# Antibody Fv mutations against a DUF423-domain protein

The target was a DUF423-domain-containing protein from Dimargaritaceae.

Target sequence: MASLISHTLFWRLGCVLGASGVGLGAYGSHGFPRQVNGDEQRVGQWRTAVQYQMMHSLALLAAAYSKRSLVASAFLASGTVLFSGTLYLRALNPDQFSGLRRLAPTGGMLLIFGWLALAV

Starting Fv, numbered sequentially along each chain: VH: EVQLVESGGGLVQPGGSLRLSCAASGFTFIFYEMNWVRQAPGKGLEWVGFIGGFLVQQTTEYSTSVKGRFTISRDNSKNTLYLQMNSLRAEDTAVYYCARSFLITGMDFWGQGTLVTVSS VL: DIQMTQSPSSLSASVGDRVTITCRASSSVSGLHWYQQKPGKAPKLLIYDASKLQSGVPSRFSGSGSGTDYTLTISSLQPEDFATYYCQQDKSDKLTFGQGTKLEIK

Backbone model:
């Protein structure tokens, strides 16, 4: 019961991340470049955030559907939020969110561990 | 063992250009943030800039004193960090160090430095 | 940019003394690191993230502090501790060092 409920919650999170990733990707193609006057590094950060969010939303769905590992799902979920979330925030306001510089690499490491946990 | 070896320093005229290299070995270069730090003769340490690792798509940041004149790059296939210095000024005269950092560890390994002298 | 101000700029002390060096940031920081530099050498990391001792560094070195005020302490000064010490903030994307504290052995 608790394990099934937990897999269902990760499935729903994967769906939300996927849907919101599509919306953020649309903004990243049209609105965001204008907002930052074509700043290549900030536009690239946004694009990377969308890319990782979309990829790992699918990984999270797969992990939840297979019911193979709650640990993998937890790493994938937390890693996605830290990595992409930090990149979005720092792209929006680099000075205000400069203090979050460590969170994206930390999120990336969590994603790596999440993928490895799926292999076990 | 970890090694960082800078090269490419020398004498250059004001307004000139110079490219420094930092050869890395003994660690997984692609995951490390790489820094350039300089020290003018008899002065303290001044951070020049960094380039992020693979997990943050090698984003760069520069001190205000060099932004627009210096460019940091890396070639992960050669485990080499570069500093392209253009429009050099007398105040750029310093020993230039490369140093690695990872997450919260600070700059835990430094090269021996290479001297750049900007003089007529 | 976050300015880091070290105090004192220099000091003299005897072997066995307890030495304290302070570092003040112009705004709240995290990821405060301490480095030692001997003449003609590259800097060496001593303390990272305010209080964590780097591998291979003697336990007489310790760090403390948070926010804007940080301290490096050498509990019993040794002759090899003659050096210049730097703090460095790692909160912002534009990293900054303190101006340095020169420690001379009497």
């Amino acid at each position: 019961m608790a394990s099934l409920i937990s897999h269902t919650l990760f499935w729903r999170l994967g769906c939300v991340l996927g849907a919101s990733g599509v919306g953020l990707g649309a903004y990243g193609s049209h609105g965001f470049p204008r907002q930052v006057n074509g700043d290549e590094q900030r536009v690239g950060q946004w694009r990377t955030a969308v890319q990782y969010q979309m990829m790992h939303s699918l990984a999270l769905l797969a992990a939840a559907y297979s019911k193979r590992s709650l640990v993998a799902s937890a790493f994938l979920a937390s890693g996605t939020v830290l990595f992409s979330g930090t990149l979005y925030l720092r792209a929006l306001n680099p000075d205000q969110f400069s203090g979050l510089r460590r969170l994206a690499p930390t999120g990336g490491m969590l994603l790596i561990f999440g993928w490895l946990a799926l292999a076990v | 063992e970890v090694q960082l070896v800078e090269s490419g320093g020398g004498l250059v005229q004001p307004g000139g250009s110079l490219r420094l290299s930092c050869a890395a070995s003994g660690f997984t270069f692609i995951f490390y943030e790489m820094n350039w730090v300089r020290q003018a003769p008899g002065k303290g340490l001044e951070w020049v800039g960094f380039i992020g690792g693979f997990l943050v798509q090698q984003t760069t940041e520069y001190s205000t004193s060099v932004k627009g004149r210096f460019t940091i790059s890396r070639d992960n296939s050669k485990n080499t960090l570069y500093l392209q210095m253009n429009s050099l000024r007398a105040e750029d005269t310093a020993v230039y160090y490369c140093a690695r950092s990872f997450l919260i560890t600070g700059m835990d390994f430094w090269g021996q430095g290479t001297l750049v002298t900007v003089s007529s | 940019d976050i300015q880091m101000t070290q105090s004192p700029s220099s000091l003299s002390a005897s072997v066995g003394d307890r030495v304290t060096i302070t570092c003040r940031a112009s705004s709240s920081v995290s990821g405060l690191h301490w480095y030692q530099q001997k003449p003609g050498k590259a800097p060496k990391l001593l303390i990272y993230d305010a209080s964590k001792l780097q591998s291979g560094v003697p336990s007489r070195f310790s760090g403390s502090g948070s926010g804007t005020d940080y301290t490096l302490t050498i509990s019993s000064l040794q002759p090899e501790d003659f050096a210049t010490y730097y703090c460095q903030q790692d909160k912002s994307d534009k990293l900054t060092f303190g101006q340095g504290t020169k420690l001379e052995i009497k």

All structures and outcomes described here were computed, and none was measured experimentally.

## VL D90G

There was reason to expect that VL D90G weakened binding. Neither this candidate nor the starting design could be placed reliably on the target, so contacts offered no explanation. The mutation, which removed a negative charge from CDR-L3, was dropped.

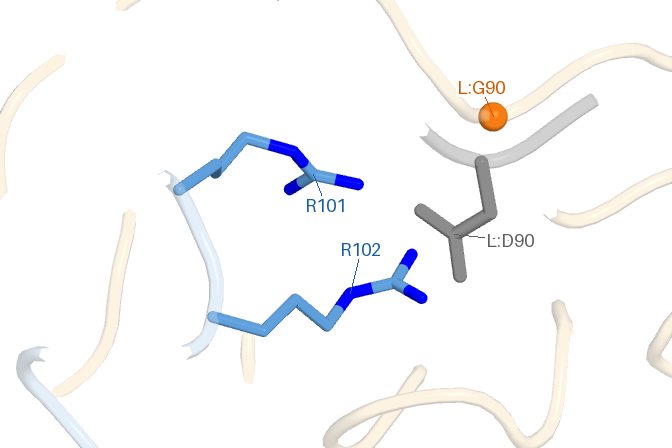
VL D90G beside Arg101 and Arg102, with the old side chain in gray, the new one in orange and target residues in blue. Each close-up shows one of several predicted models, with close polar atoms joined by dashes; the text counts only contacts that most of the models share.

## VH Q57E

With VH Q57E, predicted binding improved over the parent sequence. A previously uncertain complex now had a defined arrangement, yet Glu57 in CDR-H2 made no consistent contact with the target, so any benefit of its charge may have been indirect. This candidate became the parent sequence.

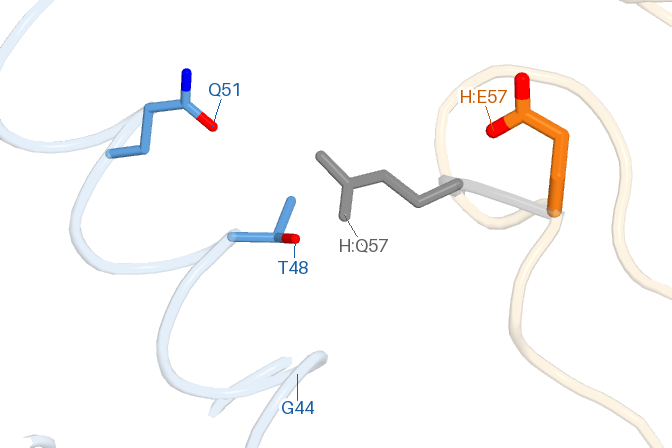
VH Q57E with target Gly44, Thr48 and Gln51.

## VH L55V

The VH L55V candidate was predicted to bind far more weakly than the parent sequence. Leu55 in CDR-H2 had rested against target Tyr52 and Phe83, whereas with valine the model no longer settled on a binding mode. The shorter side chain probably could not reach that aromatic pair as well. Leucine stayed.

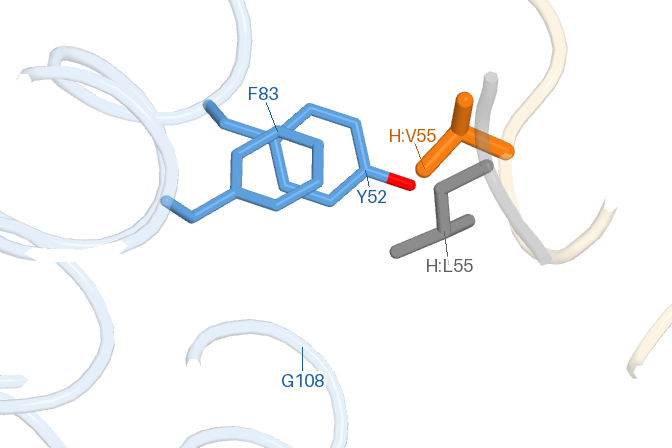
VH L55V with target Tyr52, Phe83 and Gly108.

## VH G52L

VH G52L was expected to strengthen binding. Gly52 in CDR-H2 had made no lasting target contact, while leucine lay against target Arg101. Arginine has a hydrocarbon stretch beneath its charged tip, and covering it may have helped. The mutation was carried forward.

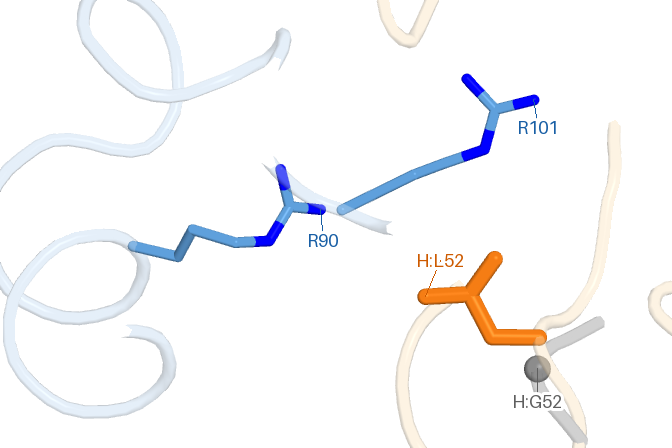
VH G52L with target Arg90 and Arg101.

## VL G31L, K91F and L95Q

Together, VL G31L, K91F and L95Q improved predicted binding. In CDR-L1, Leu31 brushed target Arg102, where glycine had made no stable contact. In CDR-L3, Lys91 had only grazed target Ser98 and Gly99, but Phe91 packed against Gly99. Gln95, like the leucine before it, was marginally in touch with target Arg101.

VL Ser92 also gained a backbone hydrogen bond to target Arg101, while VH Leu52 lost its packing there. Removing a lysine near target arginines and laying a ring over a glycine were both plausible benefits, but no mutation could be credited individually. All three entered the parent sequence.

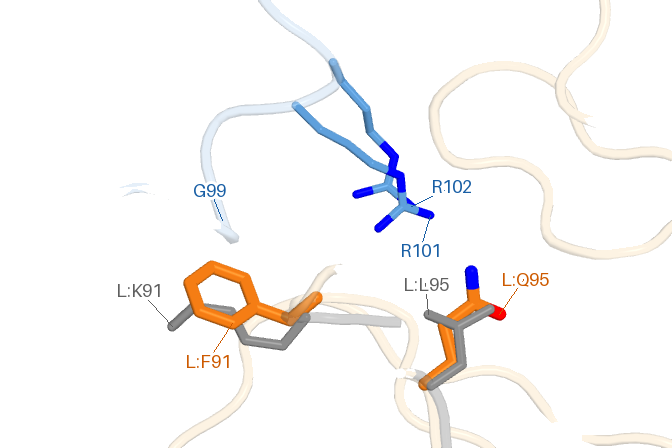
VL K91F and L95Q with target Gly99, Arg101 and Arg102.

## VH V56A

Modelled binding of the VH V56A candidate was on par with the parent sequence. Val56 in CDR-H2 had packed against target Phe83 and Leu87, whereas alanine only skimmed target Ala104 and Pro105.

The loop's contacts were redistributed. VH Phe54 lost target Pro105, Gly108 and Met109, VH Leu55 picked up Pro105 and Gly108, and VH Leu52 regained Arg101. These gains may have offset the losses. Valine was retained.

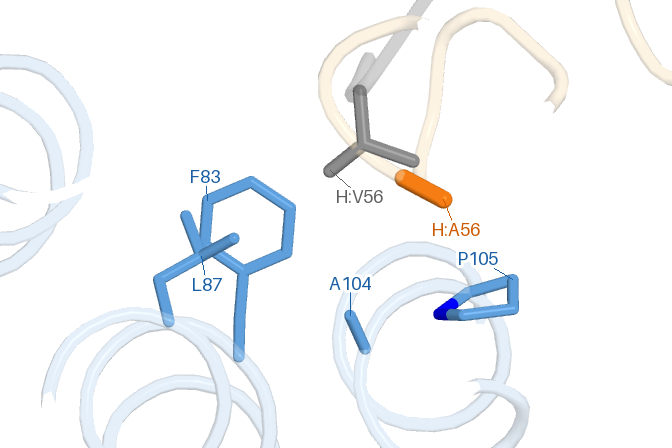
VH V56A with target Phe83, Leu87, Ala104 and Pro105.

## VH L55G

There was reason to expect weaker binding from VH L55G. Leucine's packing against target Tyr52 and Phe83 gave way to glancing contacts with those residues and Thr48. As with valine, lost hydrophobic reach was a likely cause, although it did not explain why valine had fared worse. The mutation was discarded.

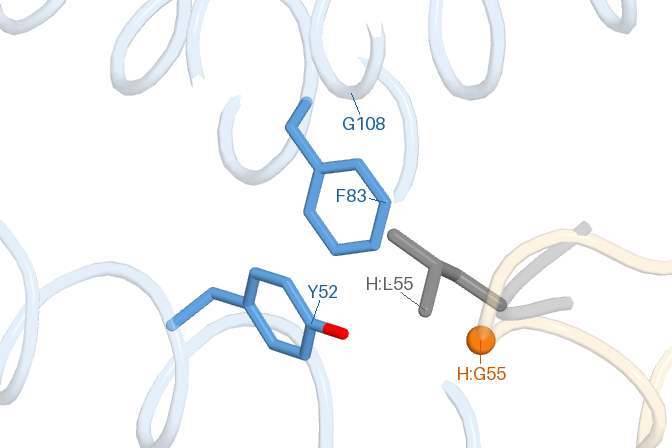
VH L55G with target Tyr52, Phe83 and Gly108.

## VL D93E

With VL D93E, predicted binding deteriorated sharply. Asp93 in CDR-L3 had formed salt bridges with both Arg90 and Arg101 of the target, along with packing and a backbone hydrogen bond at Ser98. Glutamate kept the Arg90 bridge and the Ser98 contacts but merely packed against Arg101.

New packing of VH Leu52 on target Arg101 and VH Thr59 on target Arg90 did not compensate. The extra methylene apparently left the carboxylate poorly placed to engage both arginines. Aspartate stayed.

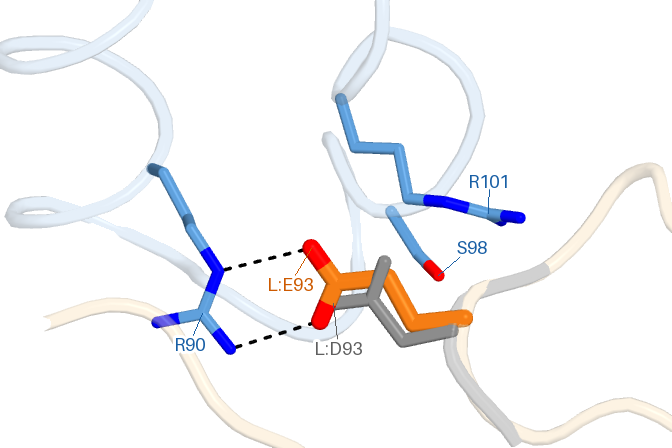
VL D93E with target Arg90, Ser98 and Arg101.

## VH L52R, VH F102H and VL F91Y

The candidate combining VH L52R, VH F102H and VL F91Y was predicted to bind much more weakly than the parent sequence. Previously, VH Leu52 had grazed target Arg90 and Arg101, VH Phe102 in CDR-H3 had packed against target Met109, and VL Phe91 had covered target Gly99. Afterwards, no dependable binding mode emerged.

An arginine beside two target arginines could have been repelled, and histidine was a more polar partner for methionine, but the effects could not be separated. None was kept.

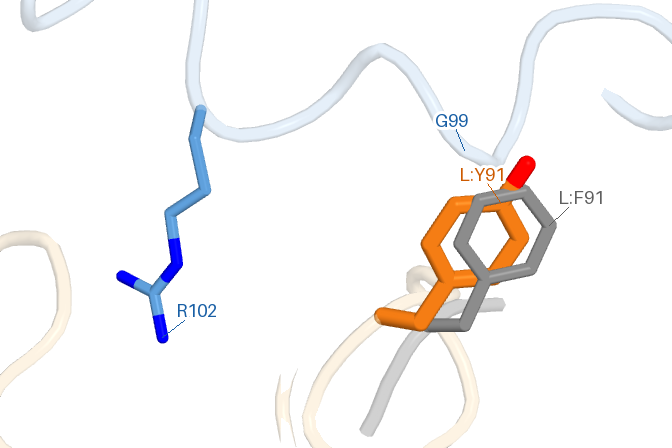
VL F91Y with target Gly99 and Arg102.

## VH I104T

VH I104T was expected to leave binding essentially unchanged. Isoleucine and threonine at this CDR-H3 position both made only a faint contact with target Arg102, suggesting that its hydrophobicity mattered little. The parent sequence stood.

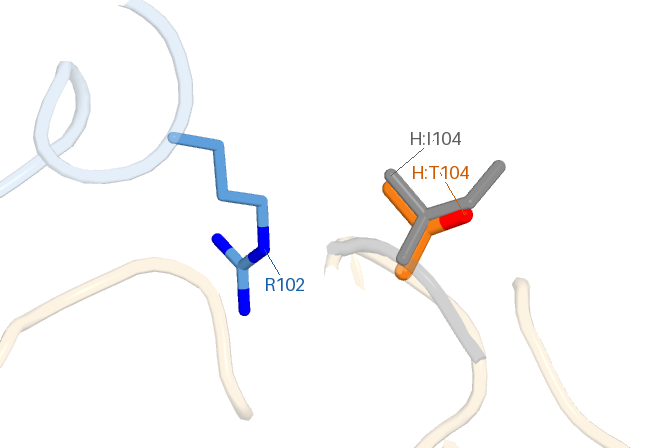
VH I104T with target Arg102.

## VH L52I

With VH L52I, computed binding declined. Leucine had lightly touched target Arg90 and Arg101, and isoleucine packed against Arg101. VH Glu33, Val56 and Glu57 gained packing on target Arg101, Tyr52 and Leu87, respectively.

However, VH Phe54 lost target Ile112, and VH Leu55 and Val56 both lost target Phe83. Branching closer to the backbone may have shifted CDR-H2 on this hydrophobic patch. Leucine was retained.

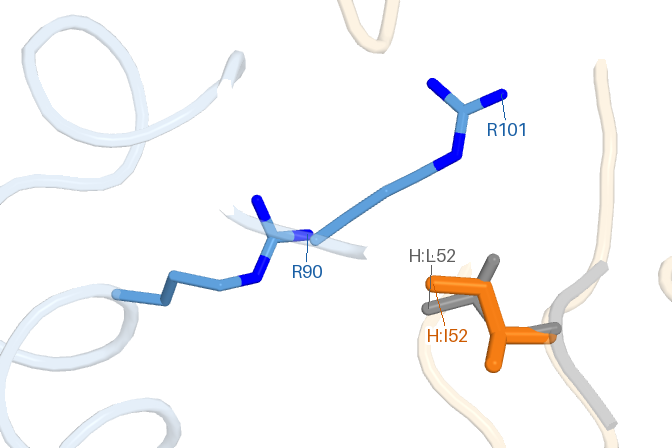
VH L52I with target Arg90 and Arg101.

## VL F91Y, S92G and Q95L

Predicted binding of the VL F91Y, S92G and Q95L candidate was weaker than that of the parent sequence. Tyr91 did not hold phenylalanine's contact with target Gly99. Gly92 preserved the backbone hydrogen bond to target Arg101, and Leu95 grazed that arginine as glutamine had.

VH Leu52 gained packing on target Arg101, but two backbone hydrogen bonds disappeared: VL Asp90 to target Arg102, and VL Asp93 to target Ser98. CDR-L3 may have loosened, though no single mutation could be blamed. The set was dropped.

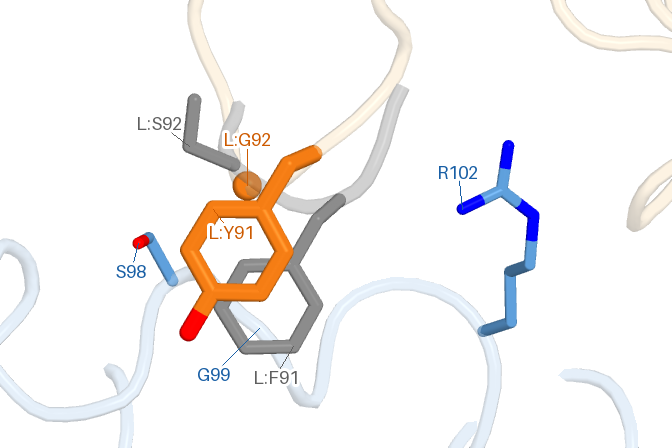
VL S92G and F91Y with target Ser98, Gly99 and Arg102.

## VH L52Q, VH F102L and VL D93P

There was reason to expect far weaker binding from VH L52Q, VH F102L and VL D93P together. VH Gln52 replaced leucine's light contacts with packing on target Arg101 and a hydrogen bond to its backbone. VH Leu102 lost phenylalanine's contact with target Met109. VL Pro93 still packed against target Ser98 but formed neither salt bridge nor the backbone hydrogen bond.

VL Phe91 also lost target Gly99, and VL Ser92 lost its bond to target Arg101. Proline lacks both a charge and a backbone NH, making it a plausible contributor, but it was not tested alone. The parent sequence was kept.

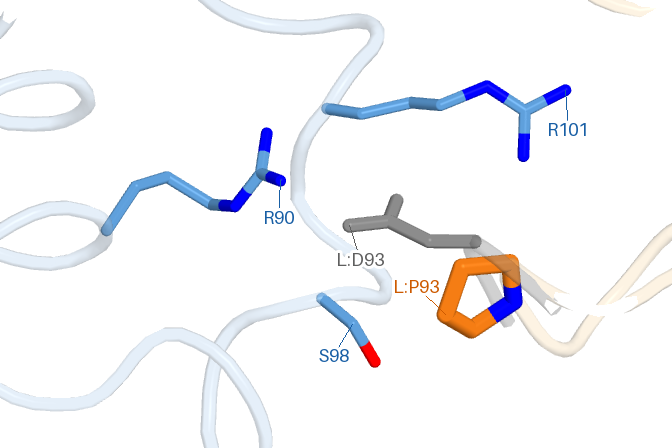
VL D93P with target Arg90, Ser98 and Arg101.

## VL F91Y

With VL F91Y alone, predicted binding remained about the same. Tyrosine packed against target Gly99 just as phenylalanine had. The hydroxyl therefore seemed tolerated, and this mutation by itself did not account for the two earlier combinations containing it. Phenylalanine stayed.

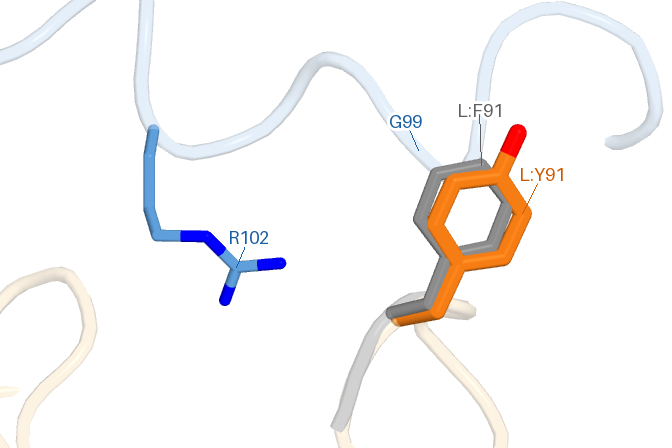
VL F91Y with target Gly99 and Arg102.

## VL S92K

The VL S92K candidate was predicted to bind about as well as the parent sequence. Lysine kept the hydrogen bond to target Arg101, as glycine had earlier, consistent with that bond using the binder's backbone rather than its side chain. The mutation was not adopted.

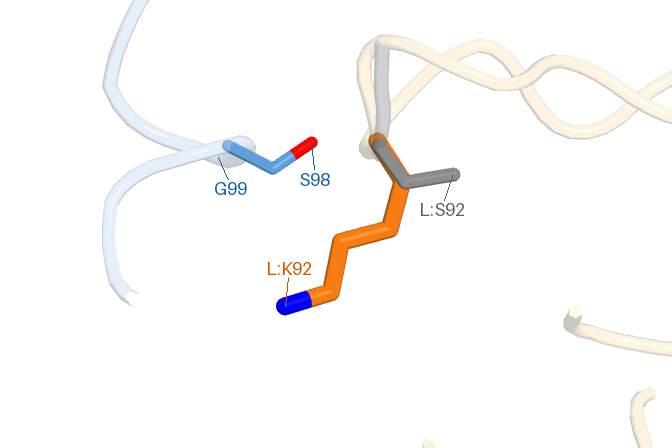
VL S92K with target Ser98 and Gly99.

## The final design

The best design carried VH G52L and Q57E with VL G31L, K91F and L95Q. It had a confidently modelled interface and was predicted to bind far better than the starting Fv.

Final sequence: VH: EVQLVESGGGLVQPGGSLRLSCAASGFTFIFYEMNWVRQAPGKGLEWVGFILGFLVEQTTEYSTSVKGRFTISRDNSKNTLYLQMNSLRAEDTAVYYCARSFLITGMDFWGQGTLVTVSS VL: DIQMTQSPSSLSASVGDRVTITCRASSSVSLLHWYQQKPGKAPKLLIYDASKLQSGVPSRFSGSGSGTDYTLTISSLQPEDFATYYCQQDFSDKQTFGQGTKLEIK

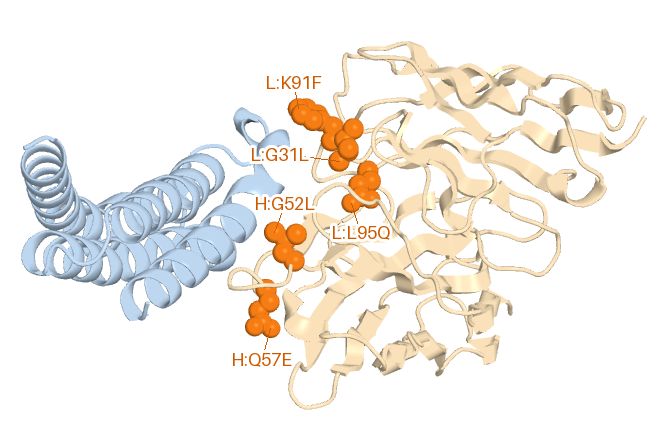
The whole final complex, with the target in pale blue, the binder in pale orange and side chains that differ from the start as orange spheres.

## What the predictions favored on this target

On the charged part of this helical site, the predictions favored carboxylates facing the target's arginines. VL Asp93 bridged Arg90 and Arg101, VL Asp90 bridged Arg101 and Arg102, and VH Glu33 also paired with Arg101. Backbone hydrogen bonds from VL Asp90, Ser92 and Asp93 and VH Leu103 supported this region. VH Phe50 packed against target Arg101, and either aromatic ring tested at VL 91 suited target Gly99.

On the hydrophobic part, they favored nonpolar side chains with enough reach. VH Leu55 met target Tyr52 and Phe83, VH Phe54 covered target Pro105, Gly108, Met109 and Ile112, and VH Phe102 also met Met109. Polar VH Gln58, Thr59 and Thr60 hydrogen-bonded to target Thr48, Gln45 and Gln41, respectively, although these positions were never varied. Leucine at VH 52 and glutamate at VH 57 were preferred despite little direct contact, while VH 56, VH 104 and VL 92 each tolerated a substitution.

The predictions argued against shortening VH Leu55, replacing VH Leu52 with isoleucine, removing the VL Asp90 side chain, or lengthening VL Asp93 even with its charge preserved.